# Mutating a minibinder against a deazaflavin-dependent oxidoreductase

The starting design is a 63-residue, four-helix minibinder that rests against helices, strands and loops of its target, a nitroreductase family deazaflavin-dependent oxidoreductase from Actinomycetota.

Target sequence: MAQGLSLHPAFQRVGPAVVPKLDKTLHKVSGGRVMIGQMMLPMVMLEHTGAKSGLARRTPLATMPDGDGFWLVGSNYGRHDHPAWTANLLAHPDVAVVHHGKRQELRARLVDGAERDAIWPKLTAFWPGYAEYQKMNEPGSEHGRVLRVFRLDPRPA

Starting design: MTEEERRIAAILEKALKDDDFLIYVASKYGAYGGLEVEEIKKALRELSLAEFYVVYLEFRASR

The predicted pose of the binder on its target:
């Protein structure tokens, strides 16, 4: 029956054009929050709770894995406002991630001060794009913000 | 809708619940910085059935 699918005329004609169309559609529905191009960073599915709504949310995110935990950066594609998931983690820090098909219950902690200063060079060495996004949001400028950094660790039993 | 198209639609509805597929779409199309699953699903649903199925087949081939 798989052969019948390959013989359907509509499927024979759409293959080469699909990637550009999906890129355009994602850009449109995201309000411009999508970078064009493939990434090779590790990814998780973050399961989080809406700060105001209390509704379950699921968000694929790039991550730097580290030991039993994960680092997340609220880059929001270089935009000046913090991404909503960071507000959700502040309000509801008990979260979960799915990583390589394994679901892990974690607690999110905002990292600031000296600890943020210590990890930031490691994050930017891991992906230089974080540094570029921070430059786009230079602290002290009219539109500047410090990108939020979260550490996610296993919850106590 | 034909029986074949109905079967494809069922496969794609399962794919929308598959975290590996949604992560694949996010990674491939640059949605790595926090586009919510519902936004990704909205973009996928704006595709024709055939277009969506091609994305799914590319995901299957990448595994």
């Amino acid at each position: 029956m798989a052969q019948g699918l390959s013989l359907h005329p509509a499927f024979q004609r759409v293959g080469p054009a699909v990637v550009p169309k999906l890129d355009k559609t994602l850009h449109k529905v995201s309000g411009g929050r999508v970078m064009i191009g493939q990434m090779m960073l590790p990814m998780v599915m973050l399961e989080h709770t809406g700060a105001k709504s209390g509704l379950a949310r699921r968000t694929p995110l790039a991550t730097m894995p580290d030991g039993d935990g994960f680092w997340l950066v609220g880059s929001n594609y270089g935009r000046h406002d913090h991404p909503a998931w960071t507000a959700n983690l502040l309000a509801h820090p008990d979260v979960a991630v799915v990583h390589h098909g394994k679901r892990q219950e974690l607690r999110a902690r905002l990292v600031d001060g000296a600890e943020r200063d210590a990890i930031w060079p490691k994050l930017t060495a891991f992906w230089p794009g974080y540094a570029e996004y921070q430059k786009m949001n230079e602290p002290g400028s009219e539109h500047g913000r410090v990108l939020r950094v979260f550490r996610l660790d296993p919850r106590p039993a | 809708m034909t029986e074949e198209e109905r079967r494809i639609a069922a496969i794609l509805e399962k794919a929308l619940k598959d975290d590996d597929f949604l992560i694949y779409v996010a990674s491939k199309y640059g949605a790595y910085g926090g586009l919510e699953v519902e936004e990704i699903k909205k973009a996928l649903r704006e595709l024709s059935l055939a277009e969506f199925y091609v994305v799914y087949l590319e995901f299957r081939a990448s595994r």

The binder's second and third helices cover target M43, M45 and P60, along with the target helix bearing L22 and L26. The loop between them hydrogen-bonds through its backbone to target M35, A62 and Y77, while the fourth helix lies along target V14 to L22. All structures and binding outcomes here come from computation, not measurement. Each mutant is made from the best design so far, the incumbent, and compared with it.

## D to A at position 19, Y to T at 29, E to W at 51

These mutations weaken predicted binding. In the incumbent, binder D19 and E51 form salt bridges with target R58 and K21, and binder Y29 lies against target V19, L22, D23 and L26. Removing both charges and the ring plausibly undermines these contacts, but the mutant cannot be placed reliably.

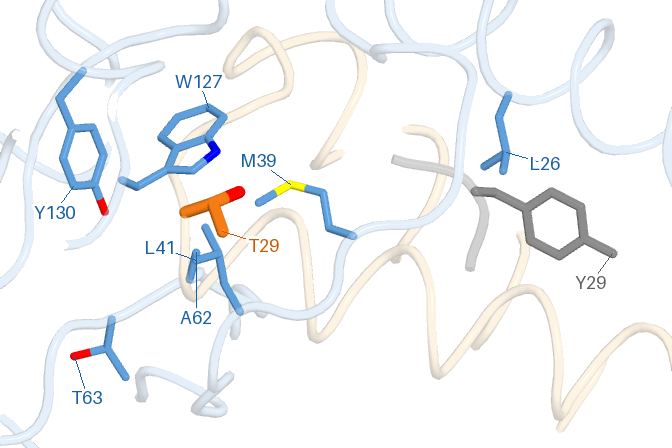
Y to T at position 29, overlaid on the incumbent's pose, with the old side chain gray, the new one orange and target residues including L26, M39 and W127 blue. The close-ups each come from a single predicted structure, whose polar contacts are dashed; only those that persist from model to model count as bonds in the text.

## G to Y at position 34, E to R at 51

This pair largely spares predicted affinity, and the incumbent stays. Binder Y34 leans on target Y77 and R79, where glycine offered a backbone hydrogen bond to Y77. Binder R51 loses the salt bridge to target K21 and finds no lasting partner. The pose shifts, and gains may offset losses.

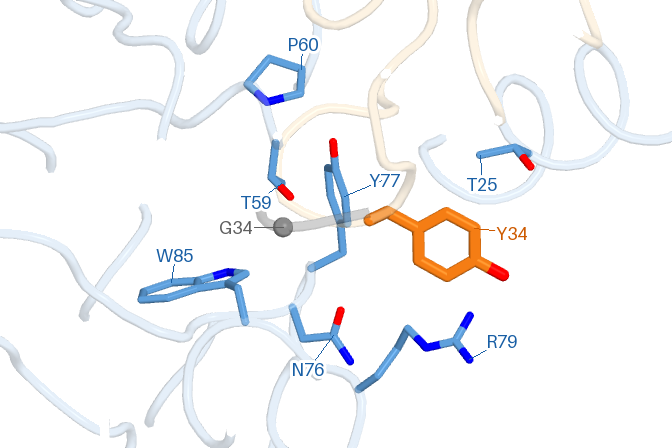
G to Y at position 34, near target N76, Y77 and R79.

## Y to N at position 29, L to F at 44

The predicted effect is to keep affinity about the same, so neither mutation is adopted. Of the tyrosine's partners, binder N29 retains only target L26, while binder F44 meets target L22 as leucine did. The ring at position 29 appears dispensable, at least alongside a larger residue at 44.

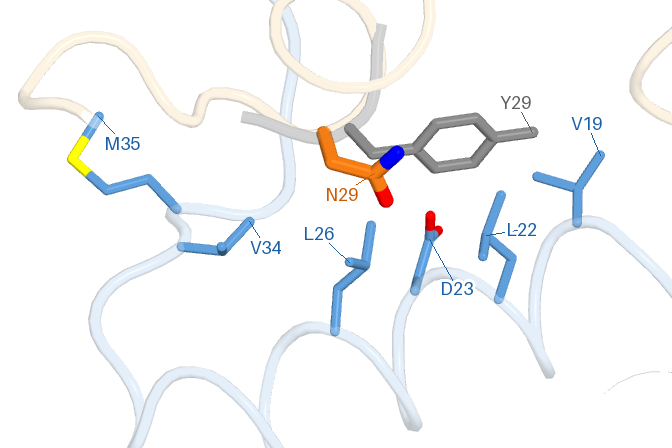
Y to N at position 29, beside target V19, L22, D23 and L26.

## I to E at position 40, A to K at 50

With these charges introduced, predicted affinity falls. Binder I40 normally touches target P60, and binder A50 touches target F11 and V14. Such nonpolar partners would offer a charged group little in return for shedding its water, although the mutant yields no dependable pose to check this against.

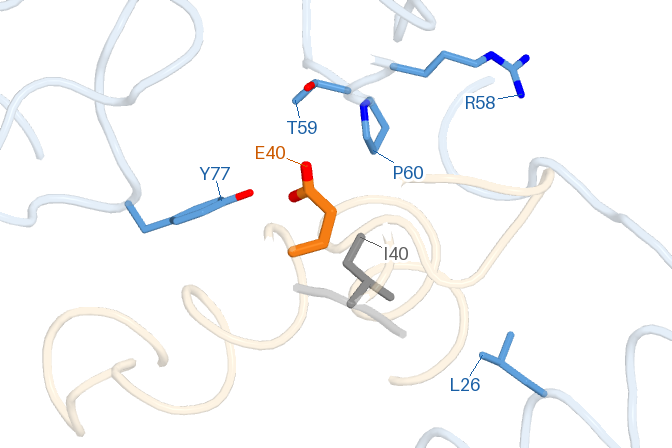
I to E at position 40, near target L26, T59 and P60.

## K to R at position 28, A to P at 31, Y to E at 32

These mutations leave predicted binding roughly unchanged and are set aside. Binder P31 loses the backbone hydrogen bond to target Y77. Binder E32 rests against that tyrosine, whereas Y32 reached target M39, M43 and A62, and binder R28 has no stable partner. A shift in pose may explain the tolerance.

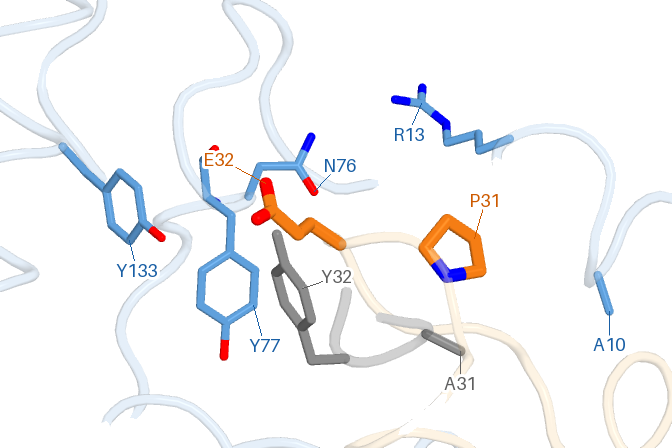
Y to E at position 32 and A to P at 31, with the old binder overlaid on the new pose near target N76, Y77 and Y133.

## Y to V at position 32, I to N at 40

This pair compromises predicted affinity, and the mutant's placement is uncertain. Valine shrinks the side chain that met target M39, M43 and A62, while asparagine makes the partner of target P60 polar. Since the previous mutant tolerates losing binder Y32, suspicion falls on position 40, though neither mutation is tested alone.

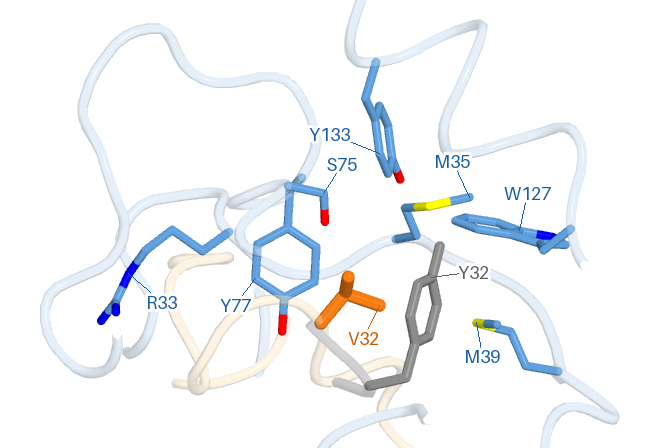
Y to V at position 32, overlaid on the incumbent's pose near target M35, M39 and Y77.

## Y to F at position 29, E to L at 36, E to R at 46

In the prediction, this set keeps affinity about level, and the incumbent stands. Binder F29 still touches target V19 and L22, and binder L36 trades a salt bridge with target R57 for packing against it. Binder R46 stays on target T25 but brings a like charge near target K28.

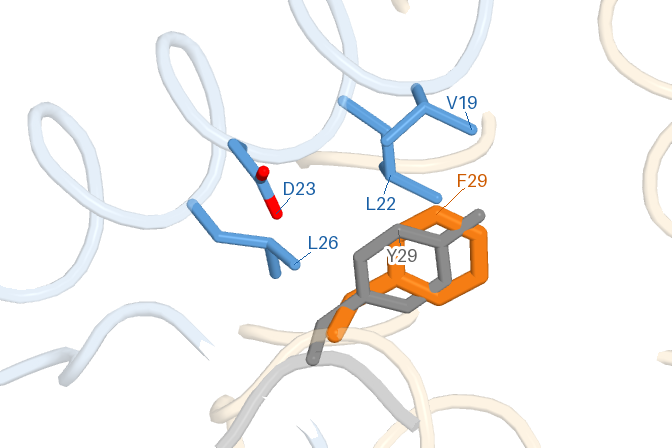
Y to F at position 29, beside target V19, L22, D23 and L26.

## I to V at position 23, E to L at 46

With these mutations introduced, predicted affinity holds about steady, and neither is kept. Binder V23 reaches target M43 and M45 as isoleucine did, and binder L46 preserves the contact with target T25. The methionine patch apparently accepts a slightly smaller hydrophobic residue.

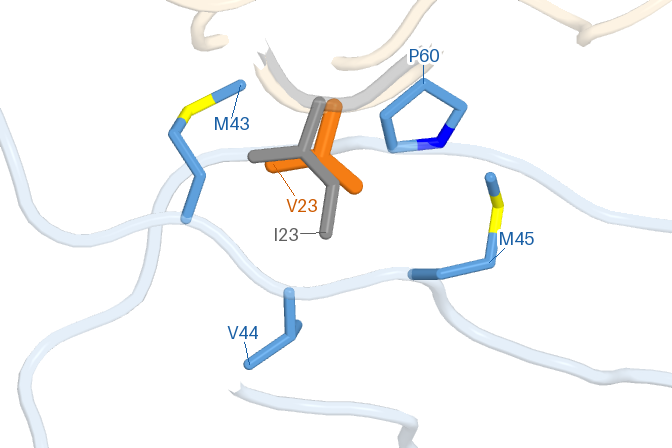
I to V at position 23, facing target M43, V44, M45 and P60.

## R to L at position 7, V to Y at 37

These mutations weaken predicted binding, leaving no reliable pose. Binder R7 has no lasting target contact to lose, but binder V37 fits against target M45 and R58 and shares a backbone hydrogen bond with the latter. Tyrosine may be too bulky where the chains approach so closely.

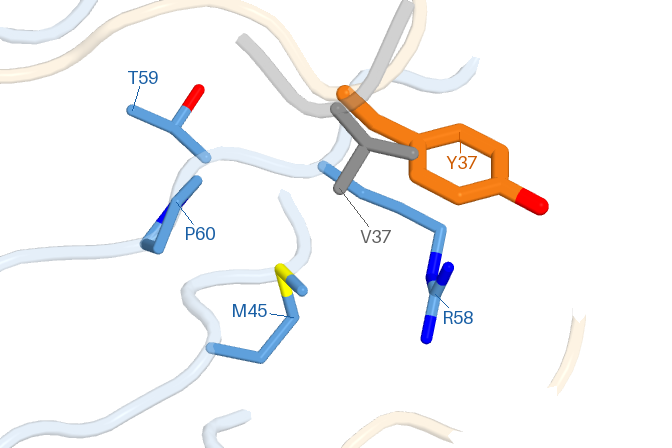
V to Y at position 37, near target M45, R58 and P60.

## G to L at position 30, E to Q at 36, E to Y at 51

This combination largely spares predicted affinity but does not replace the incumbent. Binder L30 gives up glycine's backbone hydrogen bond with target M35, and binder Y51 loses target V14, V18 and K21. Binder Q36 holds target R57 by a hydrogen bond in place of the salt bridge. The contacts do not explain why the losses cost so little.

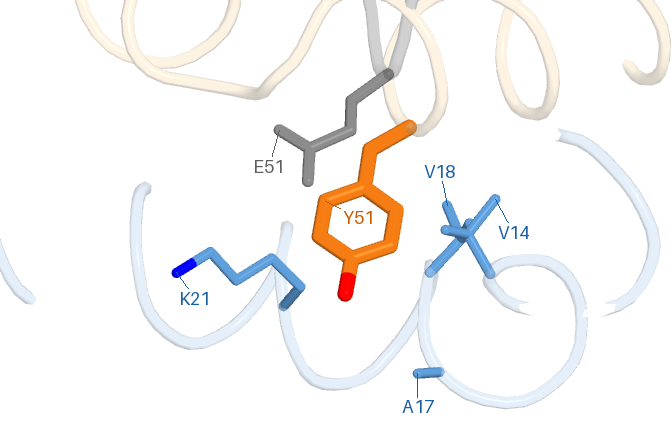
E to Y at position 51, near target V14, V18 and K21.

## G to D at position 33, V to A at 37

Here is what this pair does: it raises predicted affinity, and the mutant becomes the incumbent. Binder D33 keeps glycine's backbone hydrogen bond to target Y77, packs against that residue, and adds hydrogen bonds to target W85 and the backbone of target S75 and N76. A short carboxylate is well suited to accepting bonds from such a loop.

Binder A37 preserves valine's contacts with target M45 and R58. The new bonds suggest a role for aspartate, but the two mutations' contributions cannot be separated.

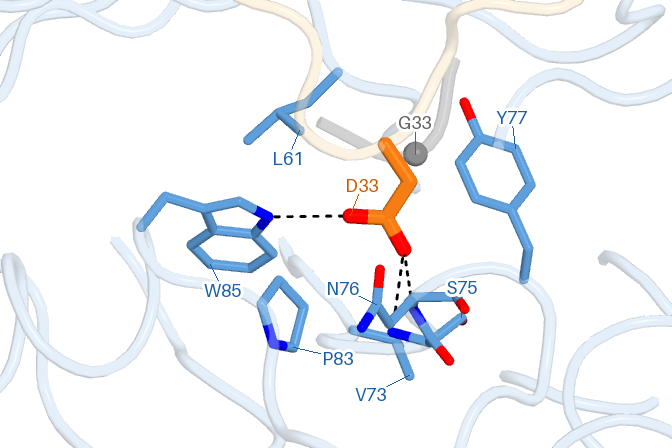
G to D at position 33, among target S75, N76, Y77 and W85.

## G to L at position 30, A to L at 31, E to L at 39

With these leucines introduced, predicted affinity falls. Binder L30 meets target M35, G37 and M39, binder L31 meets target V34, and binder L39 only grazes target V29. However, position 30 loses its backbone hydrogen bonds to target M35 and Y77, and binder S27 loses its bond to target M39. The added bulk may disturb the loop's fit.

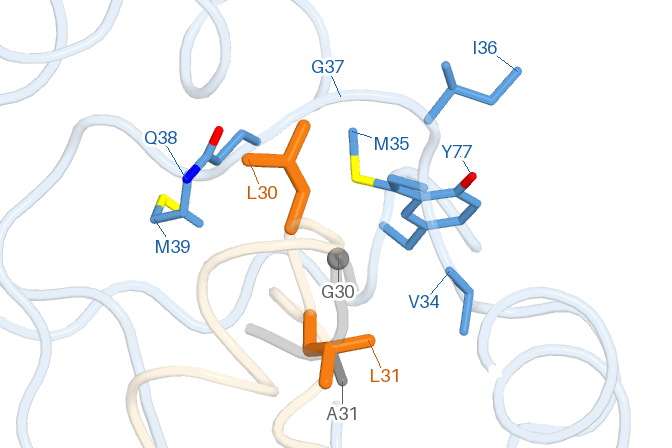
G to L at position 30 and A to L at 31, beside target V34, M35, G37 and M39.

## A to G at position 31, E to I at 51

These mutations greatly weaken predicted binding, and no trustworthy pose emerges. In the incumbent, binder A31 only brushes the target and binder E51 rests on target V19. Glycine might loosen the loop, but these modest contacts do not explain so large a loss.

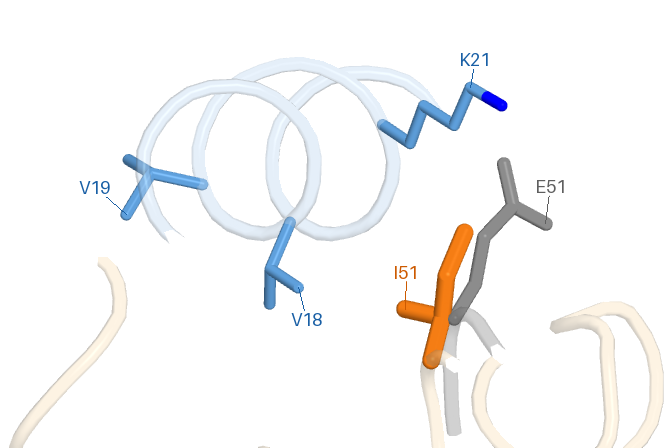
E to I at position 51, near target V18, V19 and K21.

## K to R at position 28, L to T at 35

This pair boosts predicted affinity and is carried forward. Binder T35 exchanges leucine's contact with target S30 for a hydrogen bond to target Y77, a fitting role for a small polar residue. Binder R28 only skims target P16 to V18, where lysine had a hydrogen bond and packing. The new bond may help, but binder G30 and D33 lose others, so the contacts explain the gain only partly.

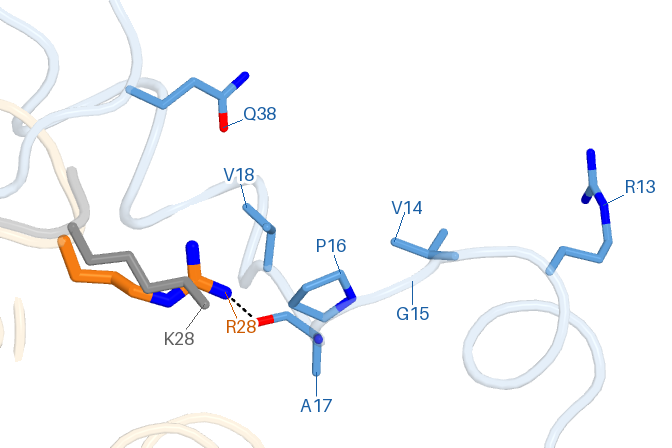
K to R at position 28, near target P16, A17, V18 and Q38.

## L to K at position 22, L to M at 44

The predicted effect is to lower affinity sharply, with no dependable placement of the mutant. In the incumbent, binder L22 covers target M45 and binder L44 touches target L22. A charge against the methionine patch seems more disruptive than the conservative change at 44, though either could contribute.

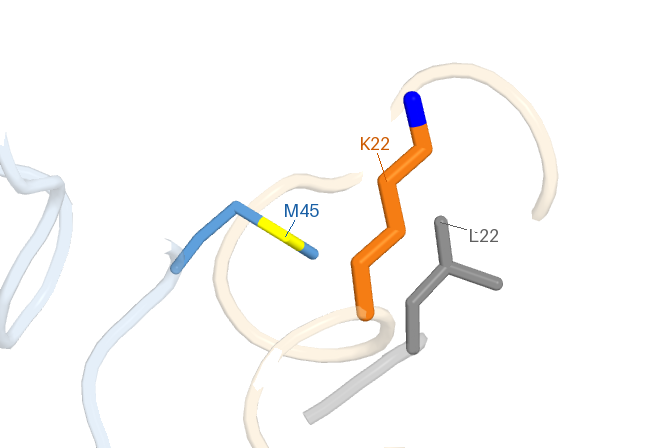
L to K at position 22, overlaid on the incumbent's pose near target M45.

## Y to G at position 32, F to L at 52, V to A at 54

With these smaller residues introduced, predicted affinity rises, giving a new incumbent. Binder G32 sheds the tyrosine's extensive packing, including against target M35, M43 and W127, yet keeps its backbone hydrogen bond with target A62 and adds one to target Q38. Binder G30 and A31 regain backbone bonds to target M35 and Y77, respectively.

Glycine may let the loop settle more closely. Binder L52 and A54 have no persistent target contacts, but could act through the fold.

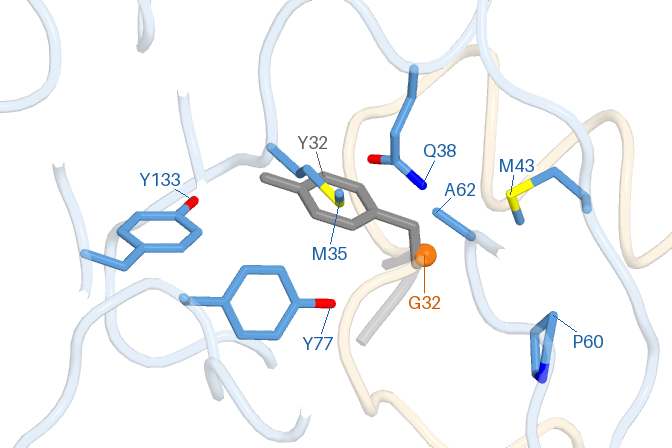
Y to G at position 32, among target M35, Q38, A62 and Y77.

## Y to I at position 29, G to M at 32, D to L at 33

These mutations greatly weaken predicted binding. Binder I29 loses the tyrosine's hold on target V19, L22, D23 and L26. Binder M32 gains packing against target M35, L41 and M43, and binder L33 reaches target W127 and Y133, but aspartate's side-chain hydrogen bonds to the target's S75 to Y77 loop vanish. Extra hydrophobic contact apparently cannot repay the combined losses.

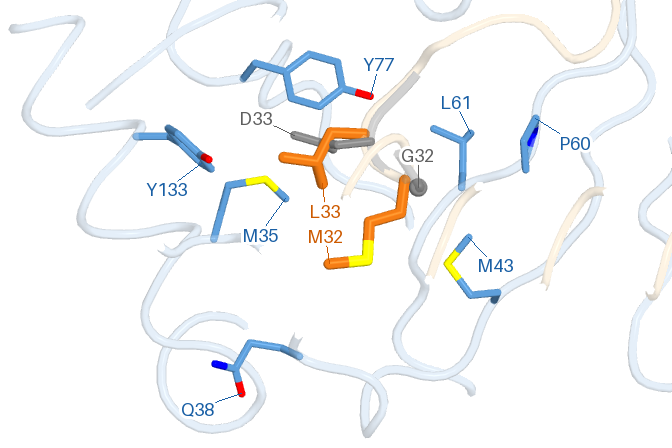
D to L at position 33 and G to M at 32, near target M35, M43, Y77 and Y133.

## I to E at position 11, D to E at 33

This pair severely compromises predicted affinity. Binder E33 hydrogen-bonds to target S75, N76 and W85 but lacks aspartate's bonds to target Y77, and binder S27 and Y29 also lose contacts. The longer side chain may displace the loop. Position 11 has no stable target contact before or after, although a charge there could destabilize the binder itself.

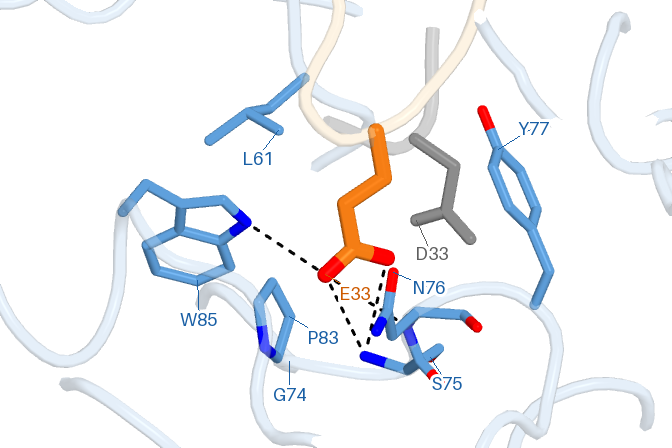
D to E at position 33, among target S75, N76, Y77 and W85.

## K to N at position 17, E to A at 46, E to N at 58

In the prediction, this set raises affinity, and the mutant becomes the incumbent. Binder N58 rests on target P16 and hydrogen-bonds to the backbone of target A17, where glutamate had no lasting contact. Its neutral amide, able to donate or accept a bond, may suit this exposed backbone.

Binder A46 gains a backbone hydrogen bond to target K21, although binder E51 loses its salt bridge to that lysine. Position 17 still has no regular target partner.

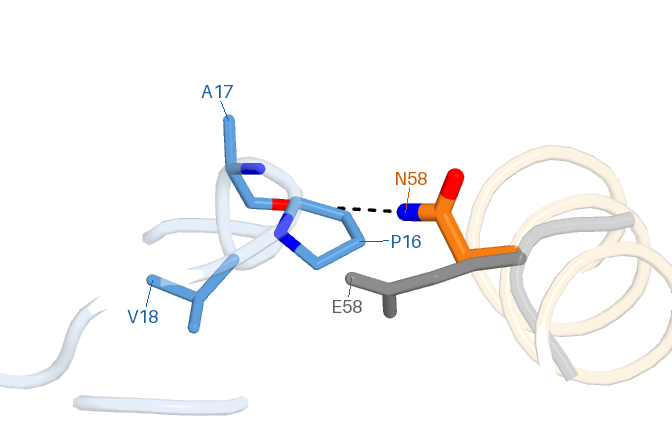
E to N at position 58, beside target P16, A17 and V18.

## The final design

This last incumbent is the best overall, with far stronger predicted binding than the starting design. It carries the new residues N17, R28, G32, D33, T35, A37, A46, L52, A54 and N58.

Final design: MTEEERRIAAILEKALNDDDFLIYVASRYGAGDGTEAEEIKKALRALSLAELYAVYLNFRASR

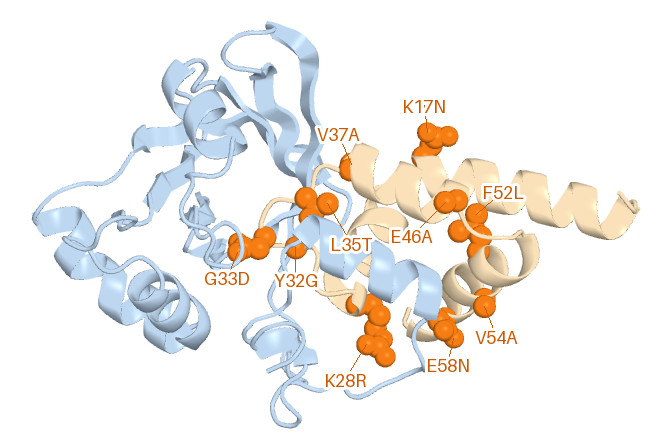
The whole final complex, with the target pale blue, the binder pale orange and side chains that differ from the start as orange spheres.

## What this target wants from a binder

The predictions favor a compact binder loop rich in hydrogen bonds: glycine at 32 against target A62, aspartate at 33 against target S75 to Y77, and threonine at 35 bonded to target Y77. They also favor a small residue at 37, where the backbone pairs with target R58.

Around that loop, they favor hydrophobic side chains, with binder L22 and I23 on the target's methionine patch, binder A26 and I40 on target P60, and binder Y29, L44 and L47 on target L22. Positions 23, 29 and 44 allow some variation. At the edges, the best design pairs binder D19 and E36 with target R58 and R57, and binder N58 with the backbone of target A17.

Because every mutant combines changes, the cautions are inferences. The predictions disfavor a charge at binder position 11 or 22, polar residues at 40, a bulky ring at 37, a longer or nonpolar residue at 33, and hydrophobic bulk in the loop gained at the expense of its hydrogen bonds.